# Nanobody edits against a helix-turn-helix domain protein

The target was a helix-turn-helix domain protein from Eubacteriales, possibly one domain of a longer chain, and the binder was a nanobody (VHH).

Target sequence: MKNVNNATNNIENNEAINNATELKIPRMVPIQTVADECGFSYKTLWKMCKENQIVYIKAGNKYLINFDKFIEFLNTGVQE

Starting nanobody: QVQLVESGGGVVQPGRSLRLSCAASGFTYVVLSMGWYRQAPGKQRELVARIFLFTGEPNYADSVKGRFTISRDNSKNTMYLQMNSLKPEDTAVYYCAAKEYSLYSPPYDYWGQGTQVTVSS

Predicted structure:
Amino acid sequence: MKNVNNATNNIENNEAINNATELKIPRMVPIQTVADECGFSYKTLWKMCKENQIVYIKAGNKYLINFDKFIEFLNTGVQE
Amino acid sequence: QVQLVESGGGVVQPGRSLRLSCAASGFTYVVLSMGWYRQAPGKQRELVARIFLFTGEPNYADSVKGRFTISRDNSKNTMYLQMNSLKPEDTAVYYCAAKEYSLYSPPYDYWGQGTQVTVSS
Repeated sequence: MKNVNNATNNIENNEAINNATELKIPRMVPIQTVADECGFSYKTLWKMCKENQIVYIKAGNKYLINFDKFIEFLNTGVQE
Repeated sequence: QVQLVESGGGVVQPGRSLRLSCAASGFTYVVLSMGWYRQAPGKQRELVARIFLFTGEPNYADSVKGRFTISRDNSKNTMYLQMNSLKPEDTAVYYCAAKEYSLYSPPYDYWGQGTQVTVSS
């Protein structure tokens, strides 16, 4: 619940008041969400998952990409 | 603070060209995409062209494909929209927009103030 403004500054509000109840949970998203936000094709992202180039999990037949780690991967250009 | 400043708008005759520029500054996180939207009087704002910064891949509205080209100069942090073969229906306020990655949150959208493009004979 961020009511300060539309800028990037709304990240901090909940951490300042009660950090004991708010976990820093990675944003696990479907492949299509990454495609929509970053402009990669579904097939390219699927291959990255299959080739273990990026951090993901499988939930049944669905791939869920760790979005925060994916951005880190793109910024550094280095796989783990 | 994020600033997006558009320039290059104006009044031109049909069939002519214009080049819009968007100077961007103030981002503190990763920018995922930048693009141009337009809004004609009485209409909703619509995507014209978008470029994804990681891939360099452009995305265009059907109404402008083949006529408009989006590009970016990485060294100047400036985005351009080359608009060729302009038509009266391209008349609108054109807005620069950017989508910035935010940790653990959906990305944020930022908007410029807009620049008027008028195509009339």

Numbering runs sequentially along each chain. The target site comprised the helical residues K24, D36, E37, C38, F67, D68, I71, L74 and N75, and the loop residues I25, P26, R27, G39 and F40.

In the starting binder's CDR2 loop, F52 lay across target E37, C38 and G39, F54 met F40 and L74, and T55 also touched F40. In CDR3, Y101 rested on target F67, D68 and I71, and Y104 on K24, I25, P26 and D68. Both hydrogen-bonded to D68, Y104 through its backbone. Binder L103, P107 and Y108 touched target D68, E37 and N6, respectively.

Every structure here was modelled, and every effect on binding came from a computed score rather than an experiment. Each trial edited the parent sequence, meaning the best design up to that point.

## 1. S102->R

S102->R, in CDR3, was far superior by the score and entered the parent sequence. Serine had made no stable target contact, and arginine only grazed target D68, while binder F54 gained contact with target I71. A positive charge near the acidic D68 may have helped, but the contacts did not fully explain so large a gain.

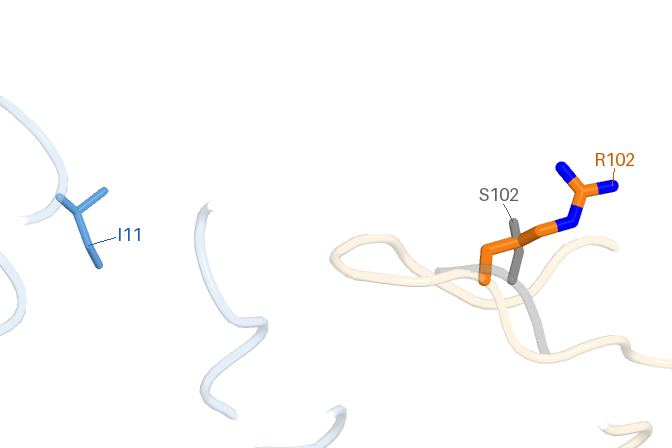
S102->R is shown with target I11, with the old side chain gray, the new one orange and the target residue blue. Each close-up shows one of several predicted models, with close polar atoms joined by dashes; a bond that most other predictions lack is treated as absent in the text.

## 2. F52->I

The CDR2 edit F52->I was predicted to be very harmful and was dropped. Phenylalanine had covered target E37, C38 and G39, whereas the isoleucine variant could not be placed reliably. Glycine leaves the backbone exposed, and a flat ring probably suited that surface better than a branched side chain, even a hydrophobic one.

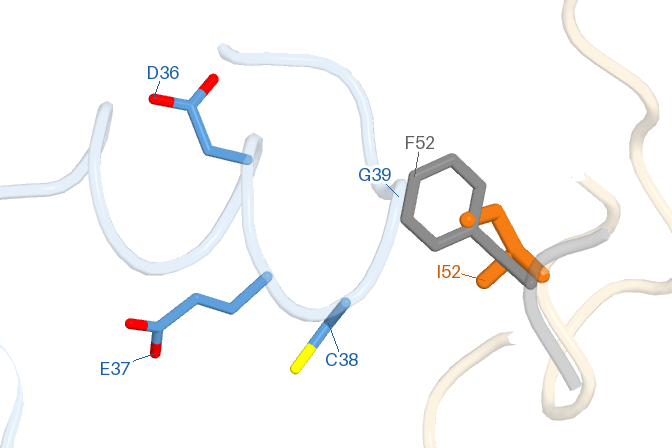
F52->I is shown beside target D36, E37, C38 and G39.

## 3. S105->E

S105->E, in CDR3, left the score essentially unchanged, so serine stayed. Glutamate, like serine, only brushed target R27, forming no salt bridge despite their opposite charges. Binder F54 lost its contact with target I71 at no evident cost.

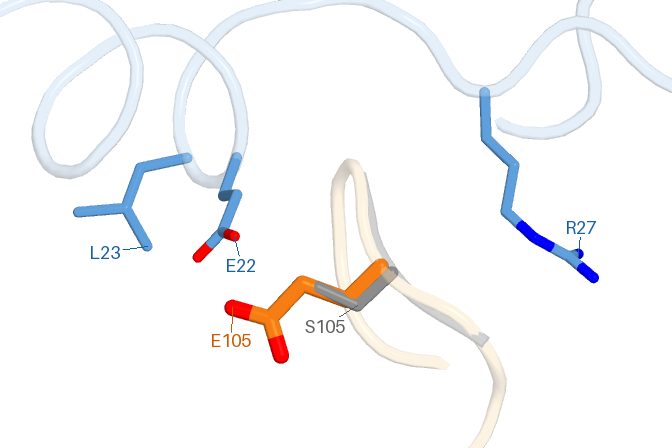
S105->E appears with target E22, L23 and R27.

## 4. Y101->L

With Y101->L in CDR3, the nanobody was expected to be a much weaker binder, and tyrosine was kept. Its ring had lain against target F67, D68 and I71, with a hydrogen bond to D68. Leucine offers neither a ring nor a hydroxyl, which may explain why the variant had no dependable pose.

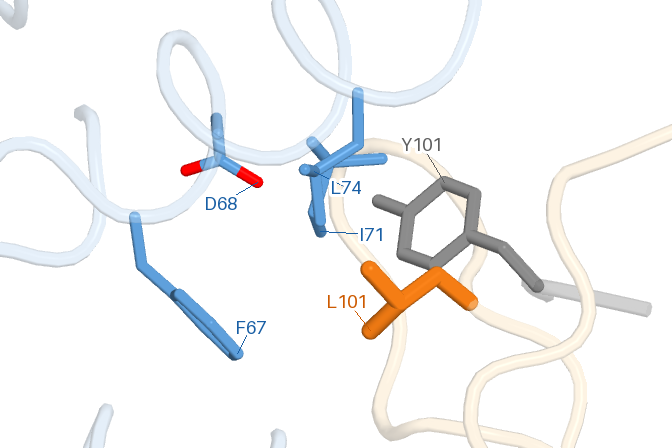
Y101->L is drawn with target F67, D68, I71 and L74.

## 5. S105->N

S105->N was predicted to be harmless, but brought no gain and was set aside. Asparagine retained serine's faint contact with target R27 and also grazed E15, while binder F54 again left target I71. Such glancing polar contacts apparently mattered little.

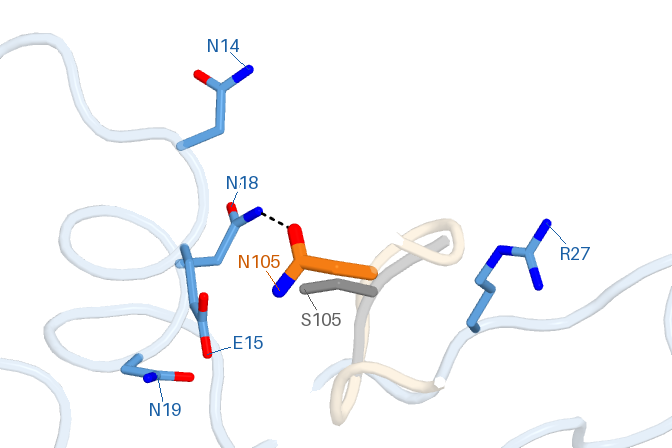
S105->N is shown near target N14, E15, N18, N19 and R27, with the old binder laid onto the new pose.

## 6. L103->P

The CDR3 edit L103->P was predicted to be helpful, and it joined R102 in the parent sequence. Leucine had pressed against target D68, proline scarcely reached it, and binder F54 lost contact with target I71. Added contact therefore could not explain the gain. Proline restricts backbone rotation and may have steadied a useful loop shape between binder Y101 and Y104.

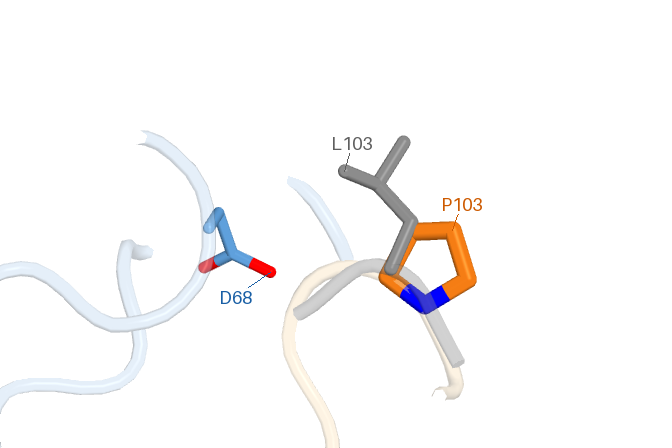
L103->P is shown next to target D68.

## 7. S105->L

S105->L was neither superior nor inferior by the score and was not carried forward. Leucine traded serine's light touch on target R27 for packing against I17, and the pose shifted. A new hydrophobic contact thus did not guarantee an improvement.

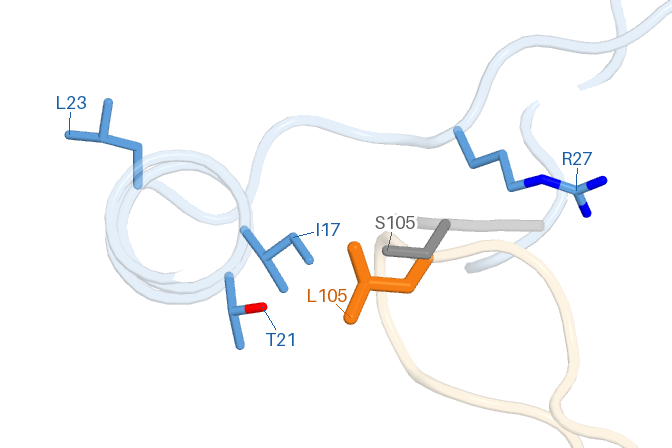
S105->L appears with target I17, T21, L23 and R27.

## 8. T55->L

In CDR2, T55->L was predicted to be neutral, so threonine remained. Both side chains rested on target F40, but with leucine present, binder F54 lost its own contact there. The larger side chain may simply have taken over its neighbour's share of the surface.

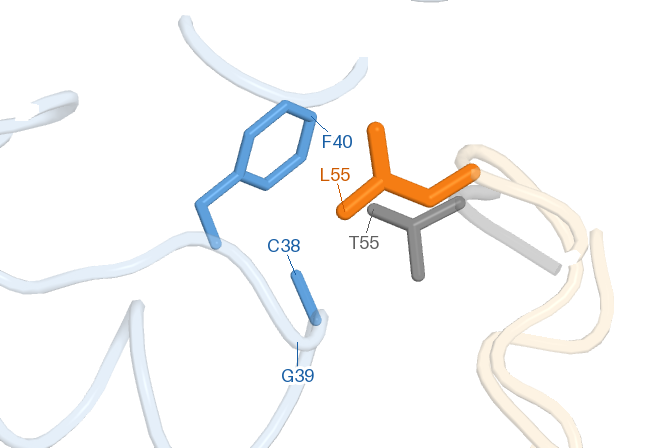
T55->L is drawn beside target C38, G39 and F40.

## 9. Y29->F

The variant with Y29->F, in CDR1, was expected to bind about as well as the parent sequence, which was retained. Neither ring made lasting contact with the target, so the removed hydroxyl probably had no role at the interface.

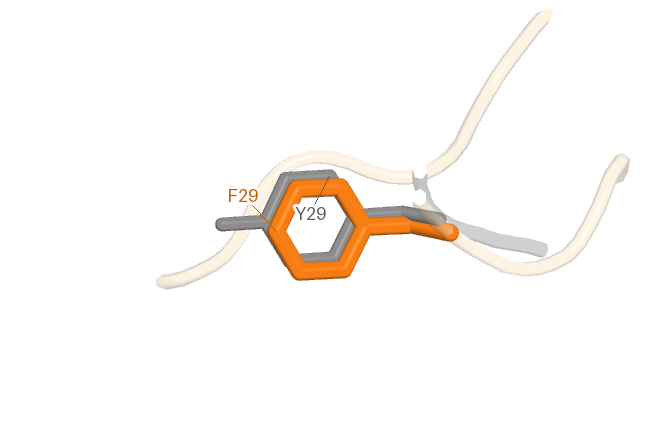
Y29->F is shown with no target residue close enough to draw.

## 10. P103->V

P103->V was far inferior by the score, and proline stayed. Both residues only skimmed target D68, so the contacts did not account for the drop. With proline ahead of both leucine and valine, backbone shape seemed more important here than hydrophobic bulk.

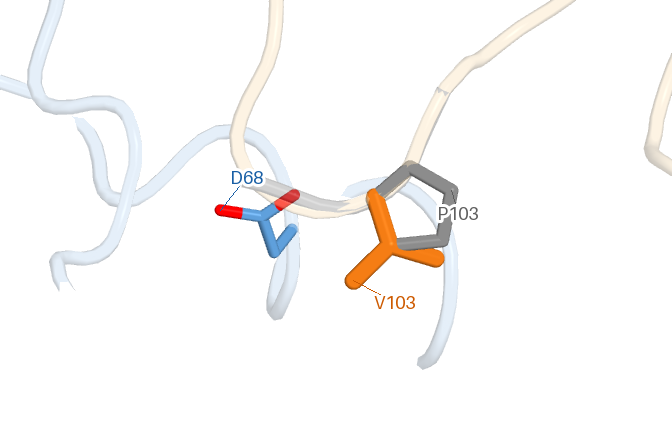
P103->V is shown alongside target D68.

## 11. F52->Q

F52->Q was expected to give a weaker binder and was discarded. Glutamine kept the ring's contact with target G39 but not with E37 or C38, and binder L32, in CDR1, lost the contact it had with target F67 in the parent sequence. A flexible polar chain seemed a poor substitute for a broad aromatic face.

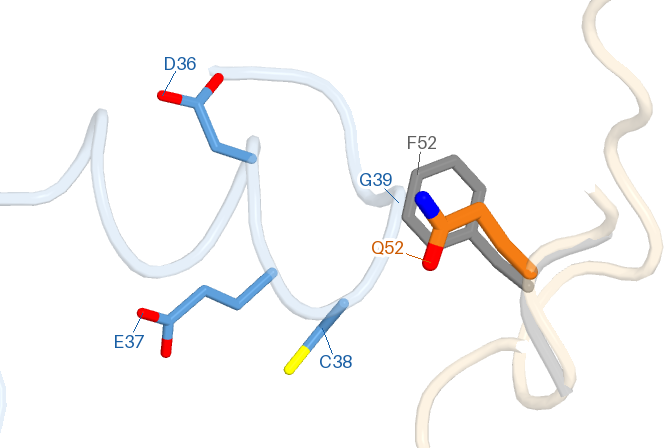
F52->Q appears with target D36, E37, C38 and G39.

## 12. F52->S

F52->S was predicted to be strongly harmful, leaving the parent sequence unchanged. Of the ring's partners, serine packed only against target G39, though it hydrogen-bonded to the C38 backbone. Binder L32 gained contact with target E37 and C38, and binder F54 with C38. These additions apparently could not make up for the missing ring.

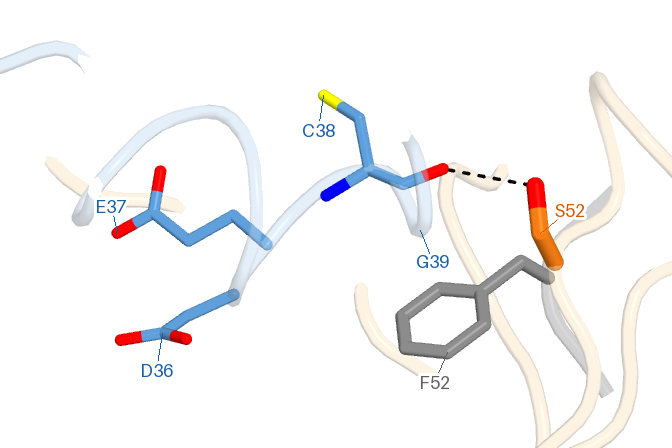
F52->S is drawn with target D36, E37, C38 and G39.

## 13. P106->E

The CDR3 edit P106->E scored level with the parent sequence and was not adopted. Proline had leaned on target R27. Glutamate formed a salt bridge with that arginine but also came close to the negatively charged target E37, so attraction and repulsion may have cancelled.

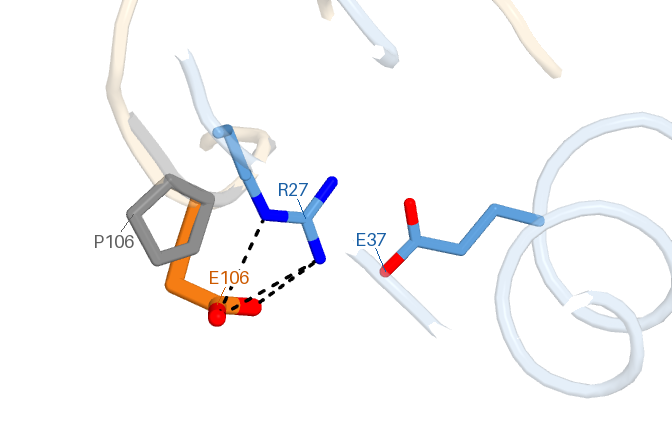
P106->E is shown with target R27 and E37.

## 14. P106->A

P106->A was predicted to be harmless, though without a benefit to justify keeping it. Alanine reduced proline's packing against target R27 to a faint touch. Together with the glutamate result, this suggested that neither the proline ring nor close contact with R27 was essential here.

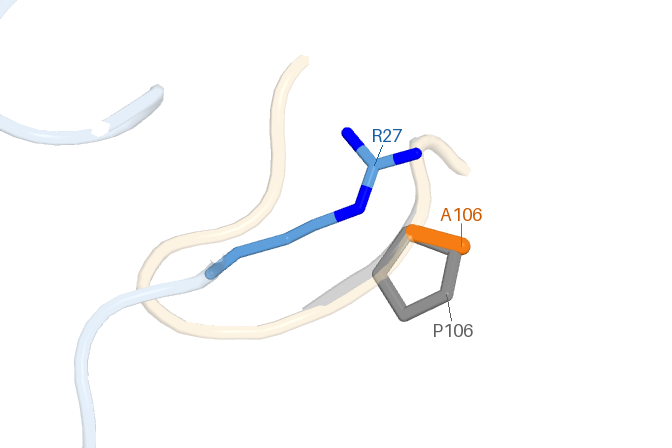
P106->A appears beside target R27.

## 15. S105->P

With S105->P, a much weaker binder was expected, and the edit was rejected. Serine had hardly touched target R27, yet the proline variant could not be positioned with confidence. Because glutamate, asparagine and leucine were all tolerated, the likely problem was the backbone: proline removes the amide hydrogen and limits the shapes a loop can take.

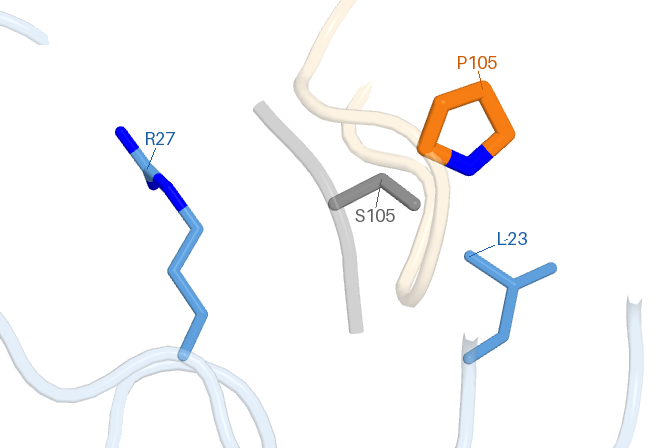
S105->P is shown near target L23 and R27, with the variant laid onto the earlier design's pose.

## 16. F52->N

By the score, F52->N was markedly inferior, so phenylalanine stayed. Like serine, asparagine hydrogen-bonded to the target C38 backbone and touched G39, giving up the ring's wider coverage. Binder L32 gained contact with target C38 and I71, and binder S33 hydrogen-bonded to the target E37 backbone. Again, new polar bonds did not appear to replace aromatic packing.

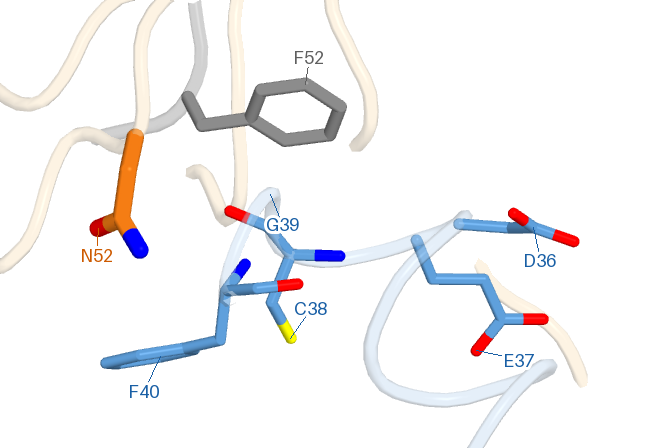
F52->N is drawn with target D36, E37, C38, G39 and F40.

## 17. Y101->L

Y101->L, now made in the parent sequence carrying P103, was again predicted to be very harmful and was dropped. Tyrosine had contacted target F67, D68 and I71 and hydrogen-bonded to D68, while leucine yielded no trustworthy pose. The edit removed ring and hydroxyl together, so their contributions could not be separated.

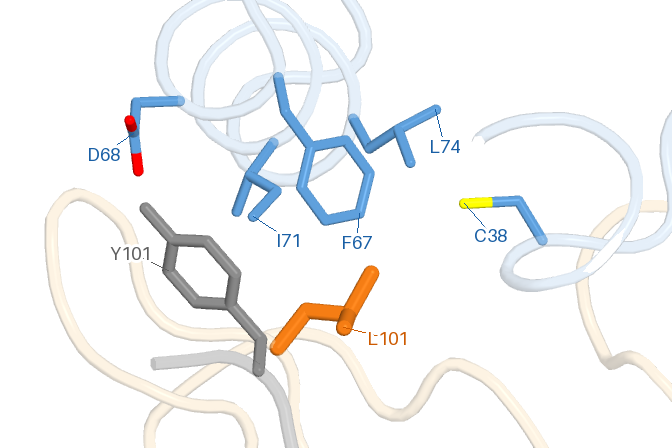
Y101->L appears with target C38, F67, D68, I71 and L74.

## 18. P107->E

P107->E, in CDR3, was far inferior by the score and was not kept. Proline had sat against target E37. Glutamate formed a salt bridge with target R27 and touched F67, and the backbone of binder S105 gained a hydrogen bond to R27. However, the new negative charge lay close to E37. That repulsion, the loss of proline's rigidity, or both may have outweighed the gains.

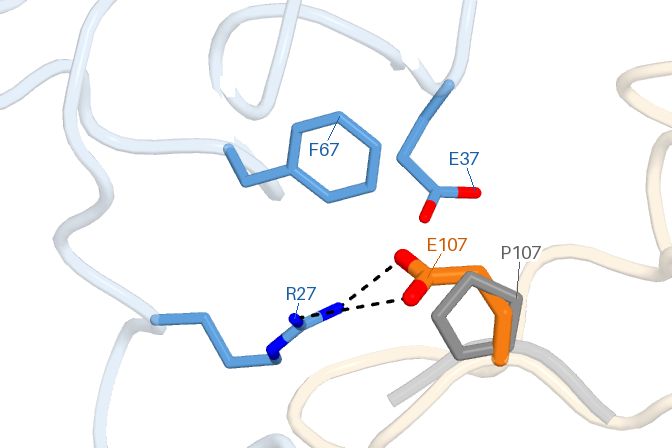
P107->E is shown with target R27, E37 and F67, with the old binder laid onto the new pose.

## What the predictions favored

The best design in the series carried S102->R and L103->P. It was far superior to the start by the score, and its interface was predicted with moderate confidence.

Final nanobody: QVQLVESGGGVVQPGRSLRLSCAASGFTYVVLSMGWYRQAPGKQRELVARIFLFTGEPNYADSVKGRFTISRDNSKNTMYLQMNSLKPEDTAVYYCAAKEYRPYSPPYDYWGQGTQVTVSS

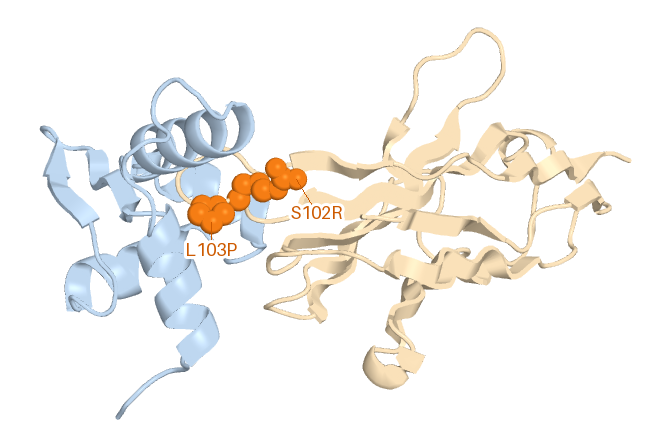
The whole final complex is shown with the target pale blue, the binder pale orange and the side chains that differ from the start as orange spheres.

The predictions favored an interface carried by aromatic side chains. Binder position 52 needed phenylalanine over target E37, C38 and G39, and position 101 needed tyrosine against F67, D68 and I71, although no other aromatics were tried. Binder F54 on target F40 and L74, Y104 on K24 to P26 and D68, and L32 on F67 extended the modelled interface, but were never edited.

Around this core, the score preferred arginine at binder position 102 and proline at 103 and 107. Positions 29, 55 and 106 tolerated the replacements tried, as did 105 apart from proline. The choices to avoid were branched or polar replacements for F52, leucine at 101, valine at 103, proline at 105 and glutamate at 107. Preserving ring packing and, probably, the shape of CDR3 counted for more in the predictions than adding hydrogen bonds or salt bridges.